# Editing a minibinder against a CheW-like domain

How can a small helical protein cover a surface where greasy side chains lie among charged groups and exposed backbone? Burying the greasy parts is generally favorable, but any polar group that loses its water needs a new partner. That is the problem facing a 64-residue minibinder against a CheW-like domain-containing protein from Endozoicomonas.

Target sequence: MSTAHTSPFEALVELDARISQNAFEPPEKQTRVESWNGVGFTLNDQQFAVQIGEVTEILPVPSTTPLPGVHPWAKGVSNVRGRLLPIIDLGEFLGKTRDNRESANRIMIVEQGELSVGLIVDEVQGMVHFSTSQFSDAVPDQLFDEVKPFTVGQYHQDKDYLVFNTQLLVNDSRFLKAAKE

Starting binder: QEDFLKLAEKLIKKARNGEFYLSDIFRFIAEMNKEIEEFDDEEDVKDLYELFLEVFRELGRELQ

The two are predicted to dock like this:
Amino acid sequence: MSTAHTSPFEALVELDARISQNAFEPPEKQTRVESWNGVGFTLNDQQFAVQIGEVTEILPVPSTTPLPGVHPWAKGVSNVRGRLLPIIDLGEFLGKTRDNRESANRIMIVEQGELSVGLIVDEVQGMVHFSTSQFSDAVPDQLFDEVKPFTVGQYHQDKDYLVFNTQLLVNDSRFLKAAKE
Amino acid sequence: QEDFLKLAEKLIKKARNGEFYLSDIFRFIAEMNKEIEEFDDEEDVKDLYELFLEVFRELGRELQ
């Protein structure tokens, strides 16, 4: 490593050699860029991301036919392009009953095998792309307790994105018991 | 249509026994969507849609 005064030409040669050595570090062979692609959304003023493969569509909230005798967060069933789709208010399921941006609400359609469900969220920001090196499995202590079981970590980028796992949601015992007891 | 009524009766029995899960509703909806896809006439599809929704309304009344 150069630490002495060198001619400008020698300094350029040393710089070029360092650049060439850095080009041989294994970002492609061992560190194939493993990226995480998802959809950014907000829920109760908190920023989340869900993996892109978990969401098939994002639509405005459709009109619903209520299902009597179920929890209020199970809003009902909607006709989405000729198919029946159950609509779940994710914010209400997690214990929130108000937001001040109902016109910005969207559904994220999540498919699990042969089942599909529309999850109402507060806003959708669109596609997000992270390097796996931006991931932390730590969840903030101040995170709303009701959402913690479905939060598997966070990505640190321009802001912190809490990673929401829809598989944990659809297998949760409280989510699975739609009927009021 | 008769097959769907029997399926609806099974769902109602599960609800009465405390075995009613959201996964059961999702599966019922998936089966209903398969039936809807087999009809091309928009009026028949609309009639099936309303029949399916009436099953959910009856299920809700039974859970009350």

All structures and effects on binding described here are computed predictions, with no laboratory measurement behind them. Each round edits the incumbent, the best design so far, and is judged against it. Edited residues always belong to the binder.

## Round 1: S23->V, N33->Y, L53->W

S23 grazes target L176, L53 rests on target T65, and N33 lies against target R83 and L84, hydrogen bonding to the latter's backbone. What happens when they become valine, tryptophan and tyrosine, respectively?

The variant scores below the incumbent and cannot be placed reliably. Losing the asparagine's hydrogen bond may contribute, but so may added bulk at any of these positions.

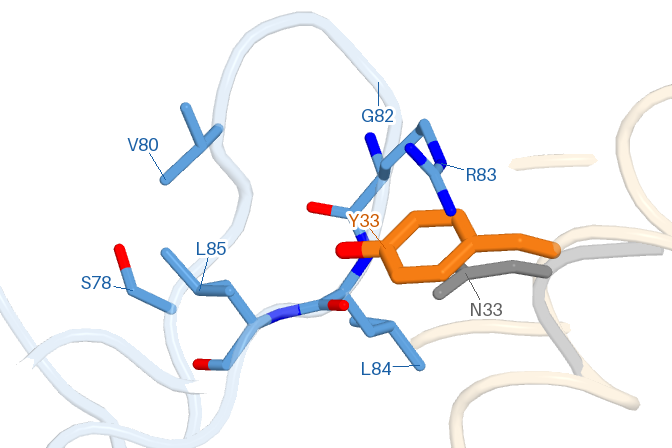
N33->Y is overlaid on the earlier pose near target R83 and L84, with the old side chain gray, the new one orange and target residues blue. Dashes in these pictures mark polar contacts in a single prediction; the discussion ignores those that don't recur across predictions.

## Round 2: F20->G, I29->K

What comes of putting glycine in place of F20, a loop residue touching target A179, and lysine in place of I29, which meets target L84 and P86 from helix 2?

The pair is predicted to be damaging, and no dependable binding geometry emerges. Lysine plausibly suits that nonpolar patch poorly, while glycine gives up a ring and may loosen the loop.

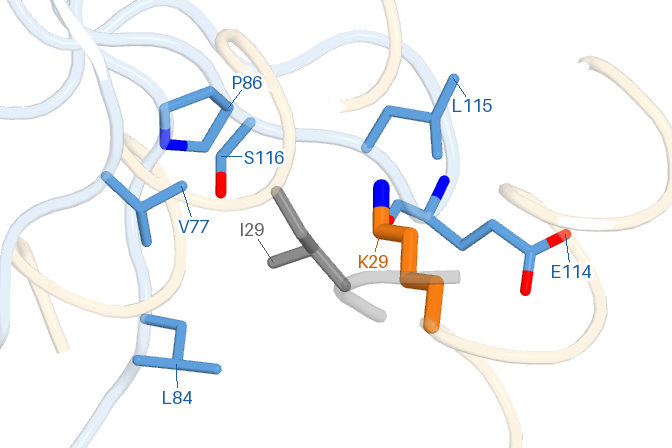
I29->K is overlaid on the earlier pose beside target V77, L84 and P86.

## Round 3: Y21->T

The loop residue Y21 leans on target L176 and K177. How does the smaller threonine fare?

It is predicted to be tolerated, and the incumbent stays. T21 only brushes target L176 and A178, which suggests that the ring contributes little.

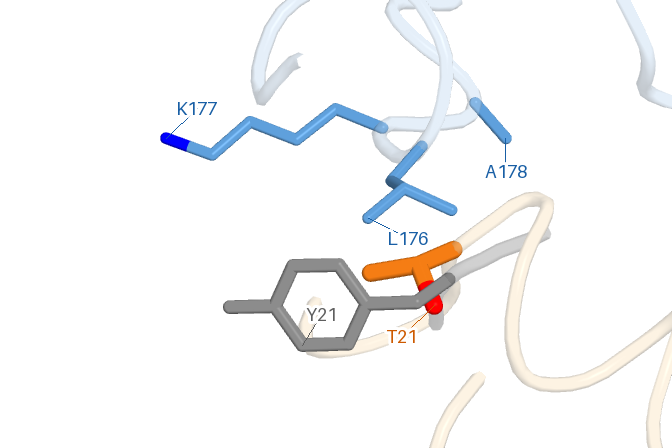
Y21->T is shown with target L176, K177 and A178.

## Round 4: S23->Y, N33->M

What if tyrosine replaces S23, at the edge of target L176, while methionine replaces N33, the partner of target L84's backbone?

This design scores below the incumbent, with its placement uncertain. Methionine cannot donate the amide's hydrogen bond, and tyrosine may crowd position 23; either could be responsible.

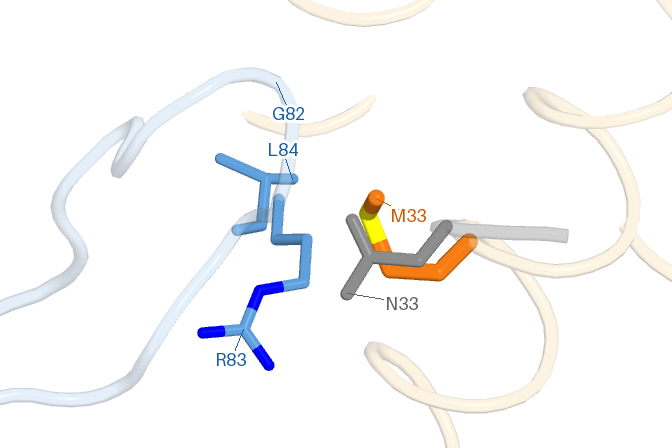
N33->M appears beside target G82, R83 and L84.

## Round 5: E37->W

E37, on helix 2, forms a salt bridge with target R83. What does tryptophan do in its place?

The predicted effect is neutral, so the edit is not kept. W37 makes only glancing contact with the arginine. The bridge seems dispensable here, perhaps because water competes for both charges.

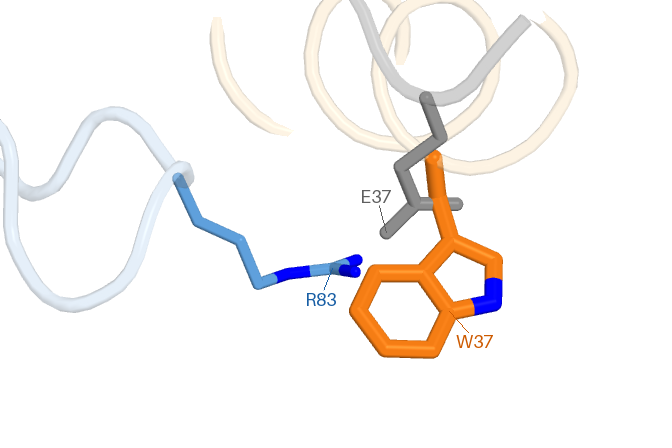
E37->W is drawn with target R83.

## Round 6: F20->W, Y49->L, F52->N

F20 touches target A179, while on helix 3, Y49 meets target N79 and L84 and F52 also meets L84. What follows from tryptophan at 20, leucine at 49 and asparagine at 52?

The set is predicted to be tolerated, without displacing the incumbent. W20 adds target P68, G69 and V70 to its contacts and L49 adds target G82, but N52 scarcely reaches target L84. Binder L53 and L59 pick up target L84 and P68, respectively. Gains and losses may cancel.

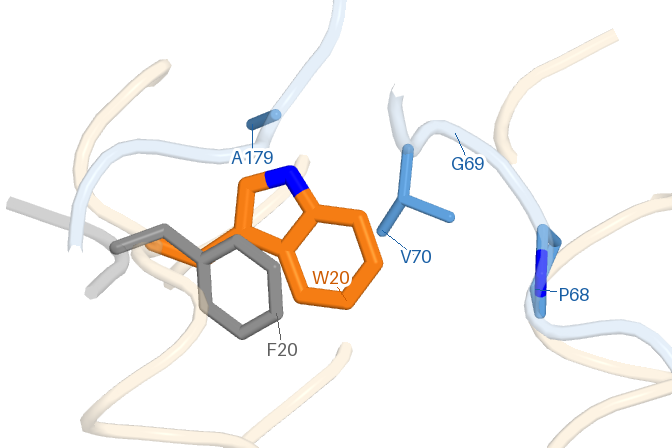
F20->W is shown among target P68, G69, V70 and A179.

## Round 7: I25->L, N33->W

I25 skims target A178, and N33 sits against target R83 and L84. How do leucine at 25 and tryptophan at 33 compare?

Together they score below the incumbent and yield no trustworthy pose. A bulky indole is probably a poor substitute for the small amide, although the leucine's share is unknown.

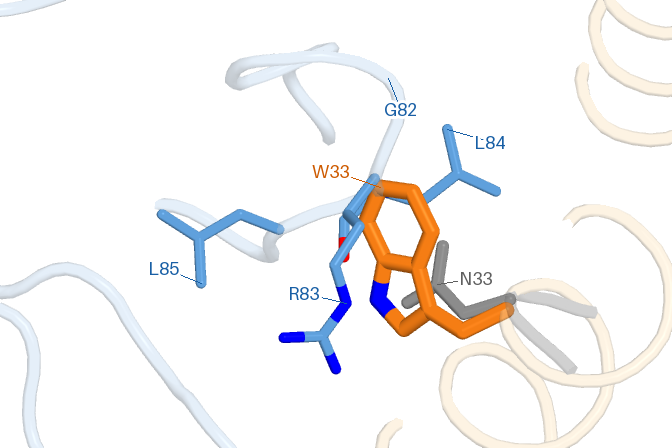
N33->W is overlaid on the earlier pose near target G82, R83, L84 and L85.

## Round 8: F20->Y, L22->R, F26->D

F20 contacts target A179; L22 contacts target F175, L176 and A178; and F26 contacts target P86, L115, V117 and F175. What happens with tyrosine, arginine and aspartate in their respective places?

The combination is predicted to be damaging, and the binder's position becomes unclear. Burying charges at 22 and 26 against hydrocarbon is a likely cost, though no edit is tested alone.

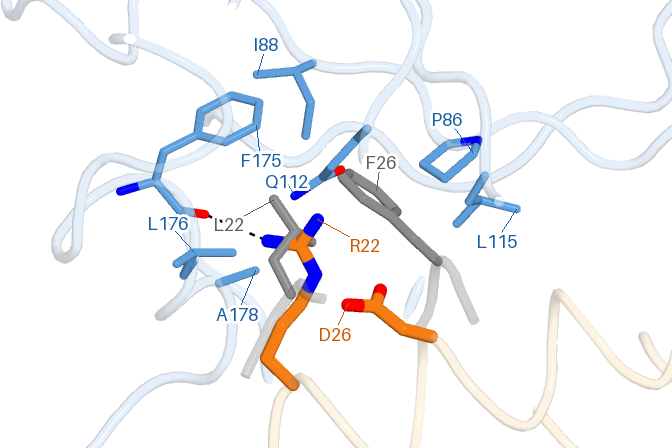
L22->R and F26->D appear with target P86, L115, F175 and L176.

## Round 9: Y49->F, L53->Y, F56->L

Along helix 3, Y49 touches target N79 and L84, L53 touches target T65, and F56 touches target L67. What is the effect of making them phenylalanine, tyrosine and leucine?

The variant scores far above the incumbent and takes its place, carrying all three edits forward. Each position keeps its partners, and F49 adds target G82. Binder L63 gains target P68, while binder I36 leaves target L84. Redistributing bulk may seat the helix better, but the credit belongs to the set.

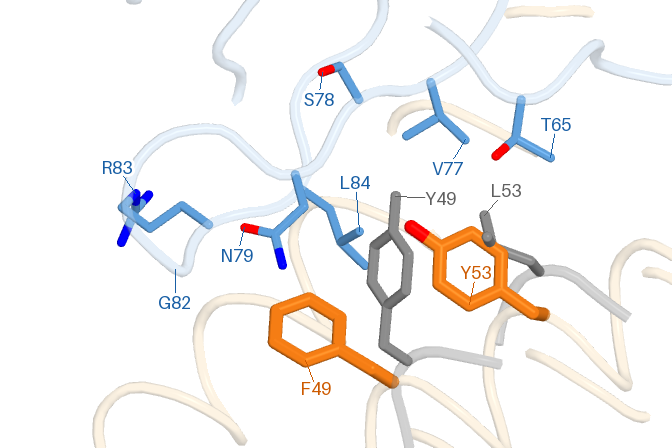
Y49->F and L53->Y are shown with target T65, N79, G82 and L84.

## Round 10: K10->E, E37->D

K10, on helix 1, has no lasting contact with the target, and E37 pairs with target R83. What comes of reversing the first charge and shortening the second side chain?

The pair is predicted to be advantageous, and both edits enter the incumbent. D37 keeps the salt bridge and E10 still has no steady partner, so the contacts do not explain the gain.

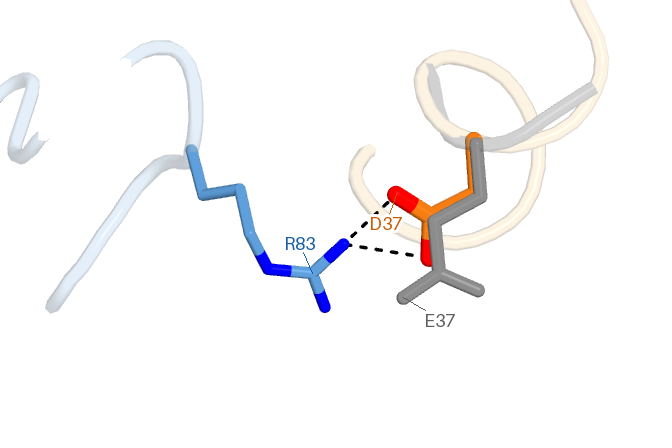
E37->D is drawn beside target R83.

## Round 11: A30->T

A30 faces target E114 from helix 2 and touches it. Does threonine change anything?

The design scores level with the incumbent, which stays. T30 touches the same glutamate, while binder K34 stops resting against it. There appears to be room for a slightly larger residue, but no reward.

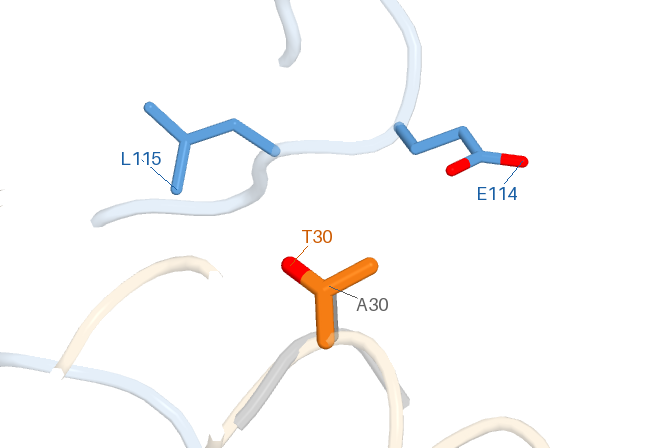
A30->T appears with target E114 and L115.

## Round 12: Y53->H

Y53 lies against target T65. How does histidine serve there?

It is predicted to be severely damaging. H53 still meets T65, but binder L22 loses target A74 and binder S23 loses a hydrogen bond to target L176's backbone. The smaller, more polar ring may shift how the whole binder sits, with effects far from the edit.

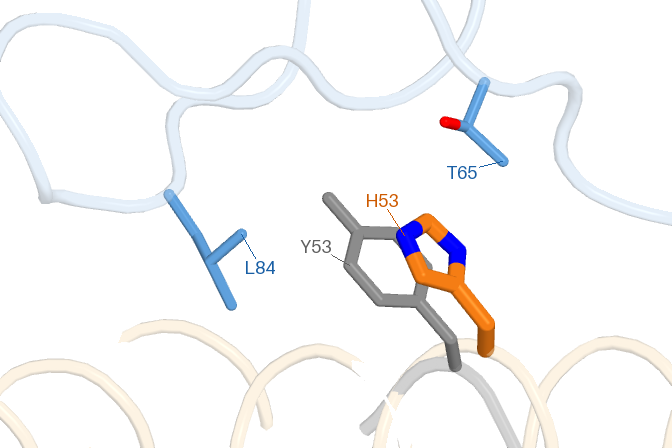
Y53->H is shown near target T65 and L84.

## Round 13: I25->Y

In the incumbent, I25 on helix 2 now contacts target L67. What does tyrosine do here?

It scores above the incumbent and is carried forward. Y25 keeps target L67, adds target P68 and V70, and hydrogen bonds to P68's backbone. A ring tipped with a hydroxyl seems to suit both the greasy side chains and the backbone of this loop. Binder E31 also leaves the like-charged target E114, although binder F49 and L59 lose target G82 and P68, respectively.

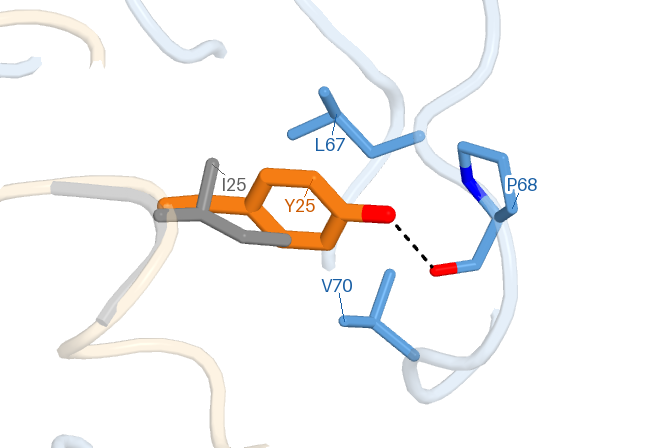
I25->Y is drawn with target L67, P68 and V70.

## Round 14: F52->Q

F52 presses against target L84. What happens when glutamine stands in?

The variant falls far below the incumbent. Q52 hardly reaches L84, and binder L22 loses target A178. Lost nonpolar cover is the likely cause. Asparagine here is tolerated in round 6, however, so the ring's value seems to depend on context: the companion edits there may compensate.

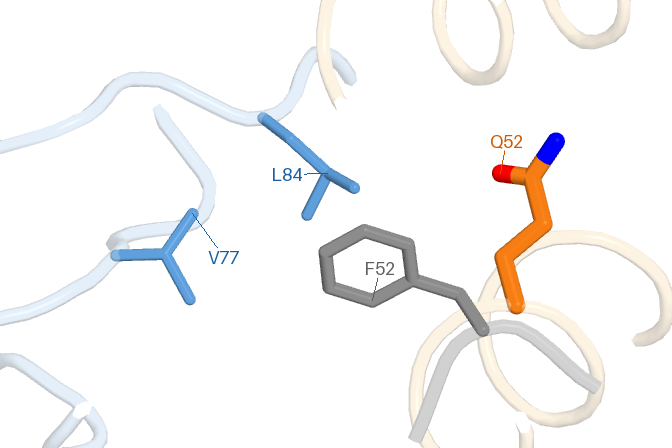
F52->Q appears beside target V77 and L84.

## Round 15: L5->N, A30->T

L5, on helix 1, has no consistent target partner, while A30 touches target E114. How do asparagine at 5 and threonine at 30 fare together?

They are predicted to be tolerated and are not adopted. N5 makes no steady contact, and T30 stays on E114. Binder L22 gains target V70, but binder E31 again approaches target E114, possibly offsetting that gain.

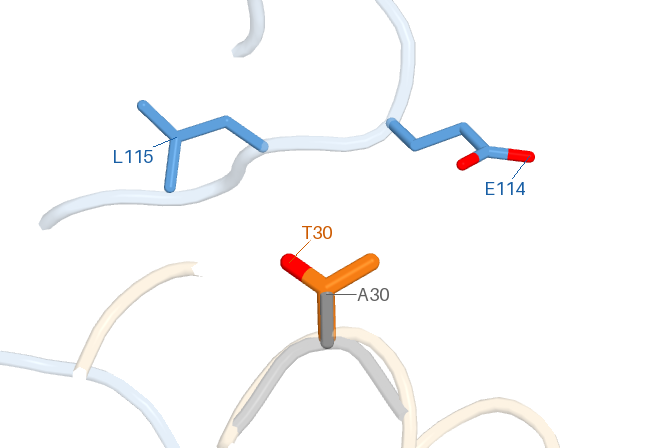
A30->T is shown next to target E114 and L115.

## Round 16: F26->Y, N33->R, L63->M

F26 nestles among target P86, L115, F175 and L176; N33 lies on target R83 and L84; and L63 touches target P68 and G69. What results from tyrosine, arginine and methionine at these positions?

The set is predicted to be strongly damaging. Y26 keeps its neighbors and adds a hydrogen bond to target F175's backbone. R33 bonds to the backbones of target L84 and E114 but loses the asparagine's close packing, and M63 retains only target P68. Binder D37 loses its salt bridge, and binder L22 trades target A178 for V70.

An arginine so near target R83 may disturb that region, though the edits cannot be separated. Extra hydrogen bonds do not ensure a better prediction.

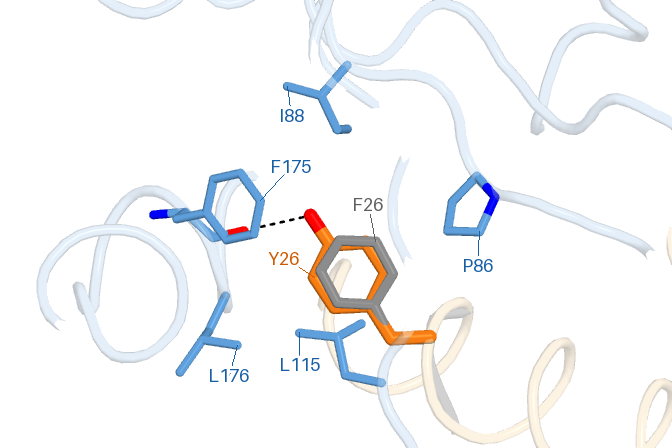
F26->Y is drawn among target P86, I88, L115, F175 and L176.

## Round 17: Y21->T, M32->A

Y21 rests on target K177, and M32 on target L84. What does trimming them to threonine and alanine do?

The prediction is essentially unchanged, and the incumbent stays. T21 keeps K177, while A32 only grazes L84. Binder S23 loses a hydrogen bond to target L176, and binder K34 no longer leans on target E114. Neither large side chain appears essential, and losing that S23 bond is probably not enough to explain round 12.

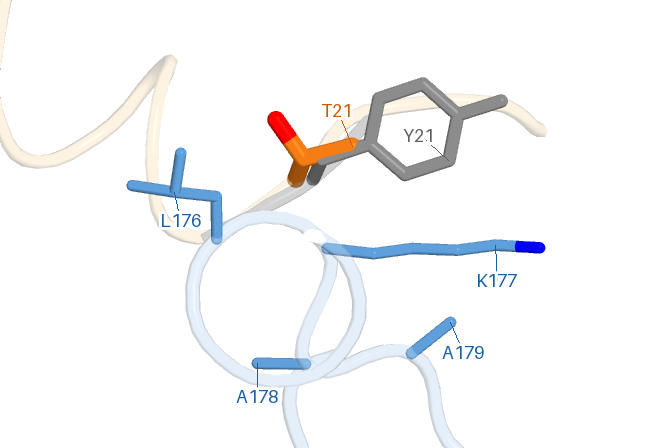
Y21->T appears with target L176, K177, A178 and A179.

## Round 18: L59->I

L59, on helix 3, just brushes target P68. Does its isomer isoleucine behave differently?

The edit is predicted to be tolerated and is not kept. I59 has no stable target contact, and binder L63 loses target G69, suggesting that these peripheral contacts count for little.

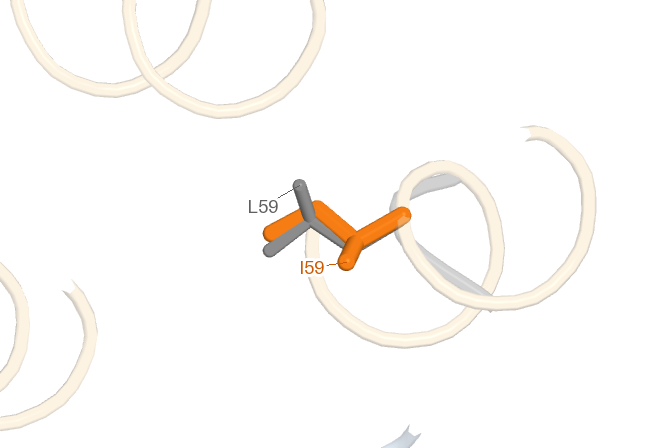
L59->I is shown with no target residue close enough to draw.

## The resulting design

The best design is the incumbent from round 13, carrying K10->E, I25->Y, E37->D, Y49->F, L53->Y and F56->L. It scores far above the start, and its interface is predicted with confidence.

Final binder: QEDFLKLAEELIKKARNGEFYLSDYFRFIAEMNKEIDEFDDEEDVKDLFELFYEVLRELGRELQ

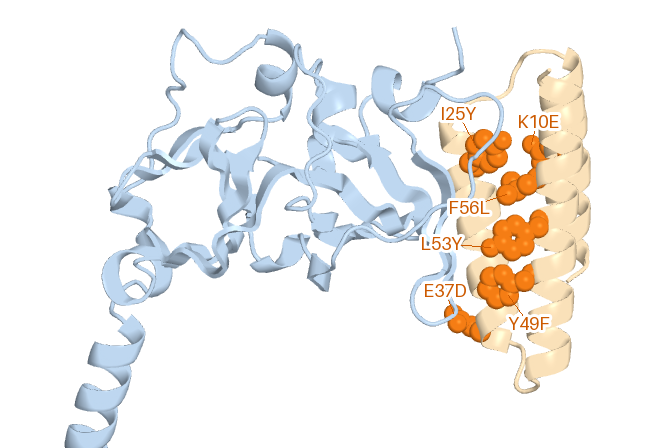
The whole final complex shows the target in pale blue and the binder in pale orange, with side chains that differ from the start as orange spheres.

## What does this target want from a binder?

The predictions favor a nonpolar center: binder L22 against target W73, A74 and A178, F26 against target P86, L115, F175 and L176, and I29 against target V77, L84 and P86. Around it, they favor side chains that hydrogen bond to the target's backbone: tyrosine at 25 for P68, serine at 23 for L176 and asparagine at 33 for L84. Of these, only Y25 is supported by a single edit. Every design replacing N33 scores lower, but each carries other edits too.

On helix 3, the predictions favor large aromatic rings at 52 and 53, over target L84 and T65, where glutamine and histidine respectively are very costly. F49 and L56 are favored as a group with Y53. Aspartate at 37, facing target R83, is favored together with E10, although the starting design can spare that salt bridge. Binder positions 21, 30, 32 and 59 accept the substitutions tried.

The predictions argue against charges in the nonpolar center, larger replacements for N33, and smaller polar residues at 52 or 53 without compensation elsewhere.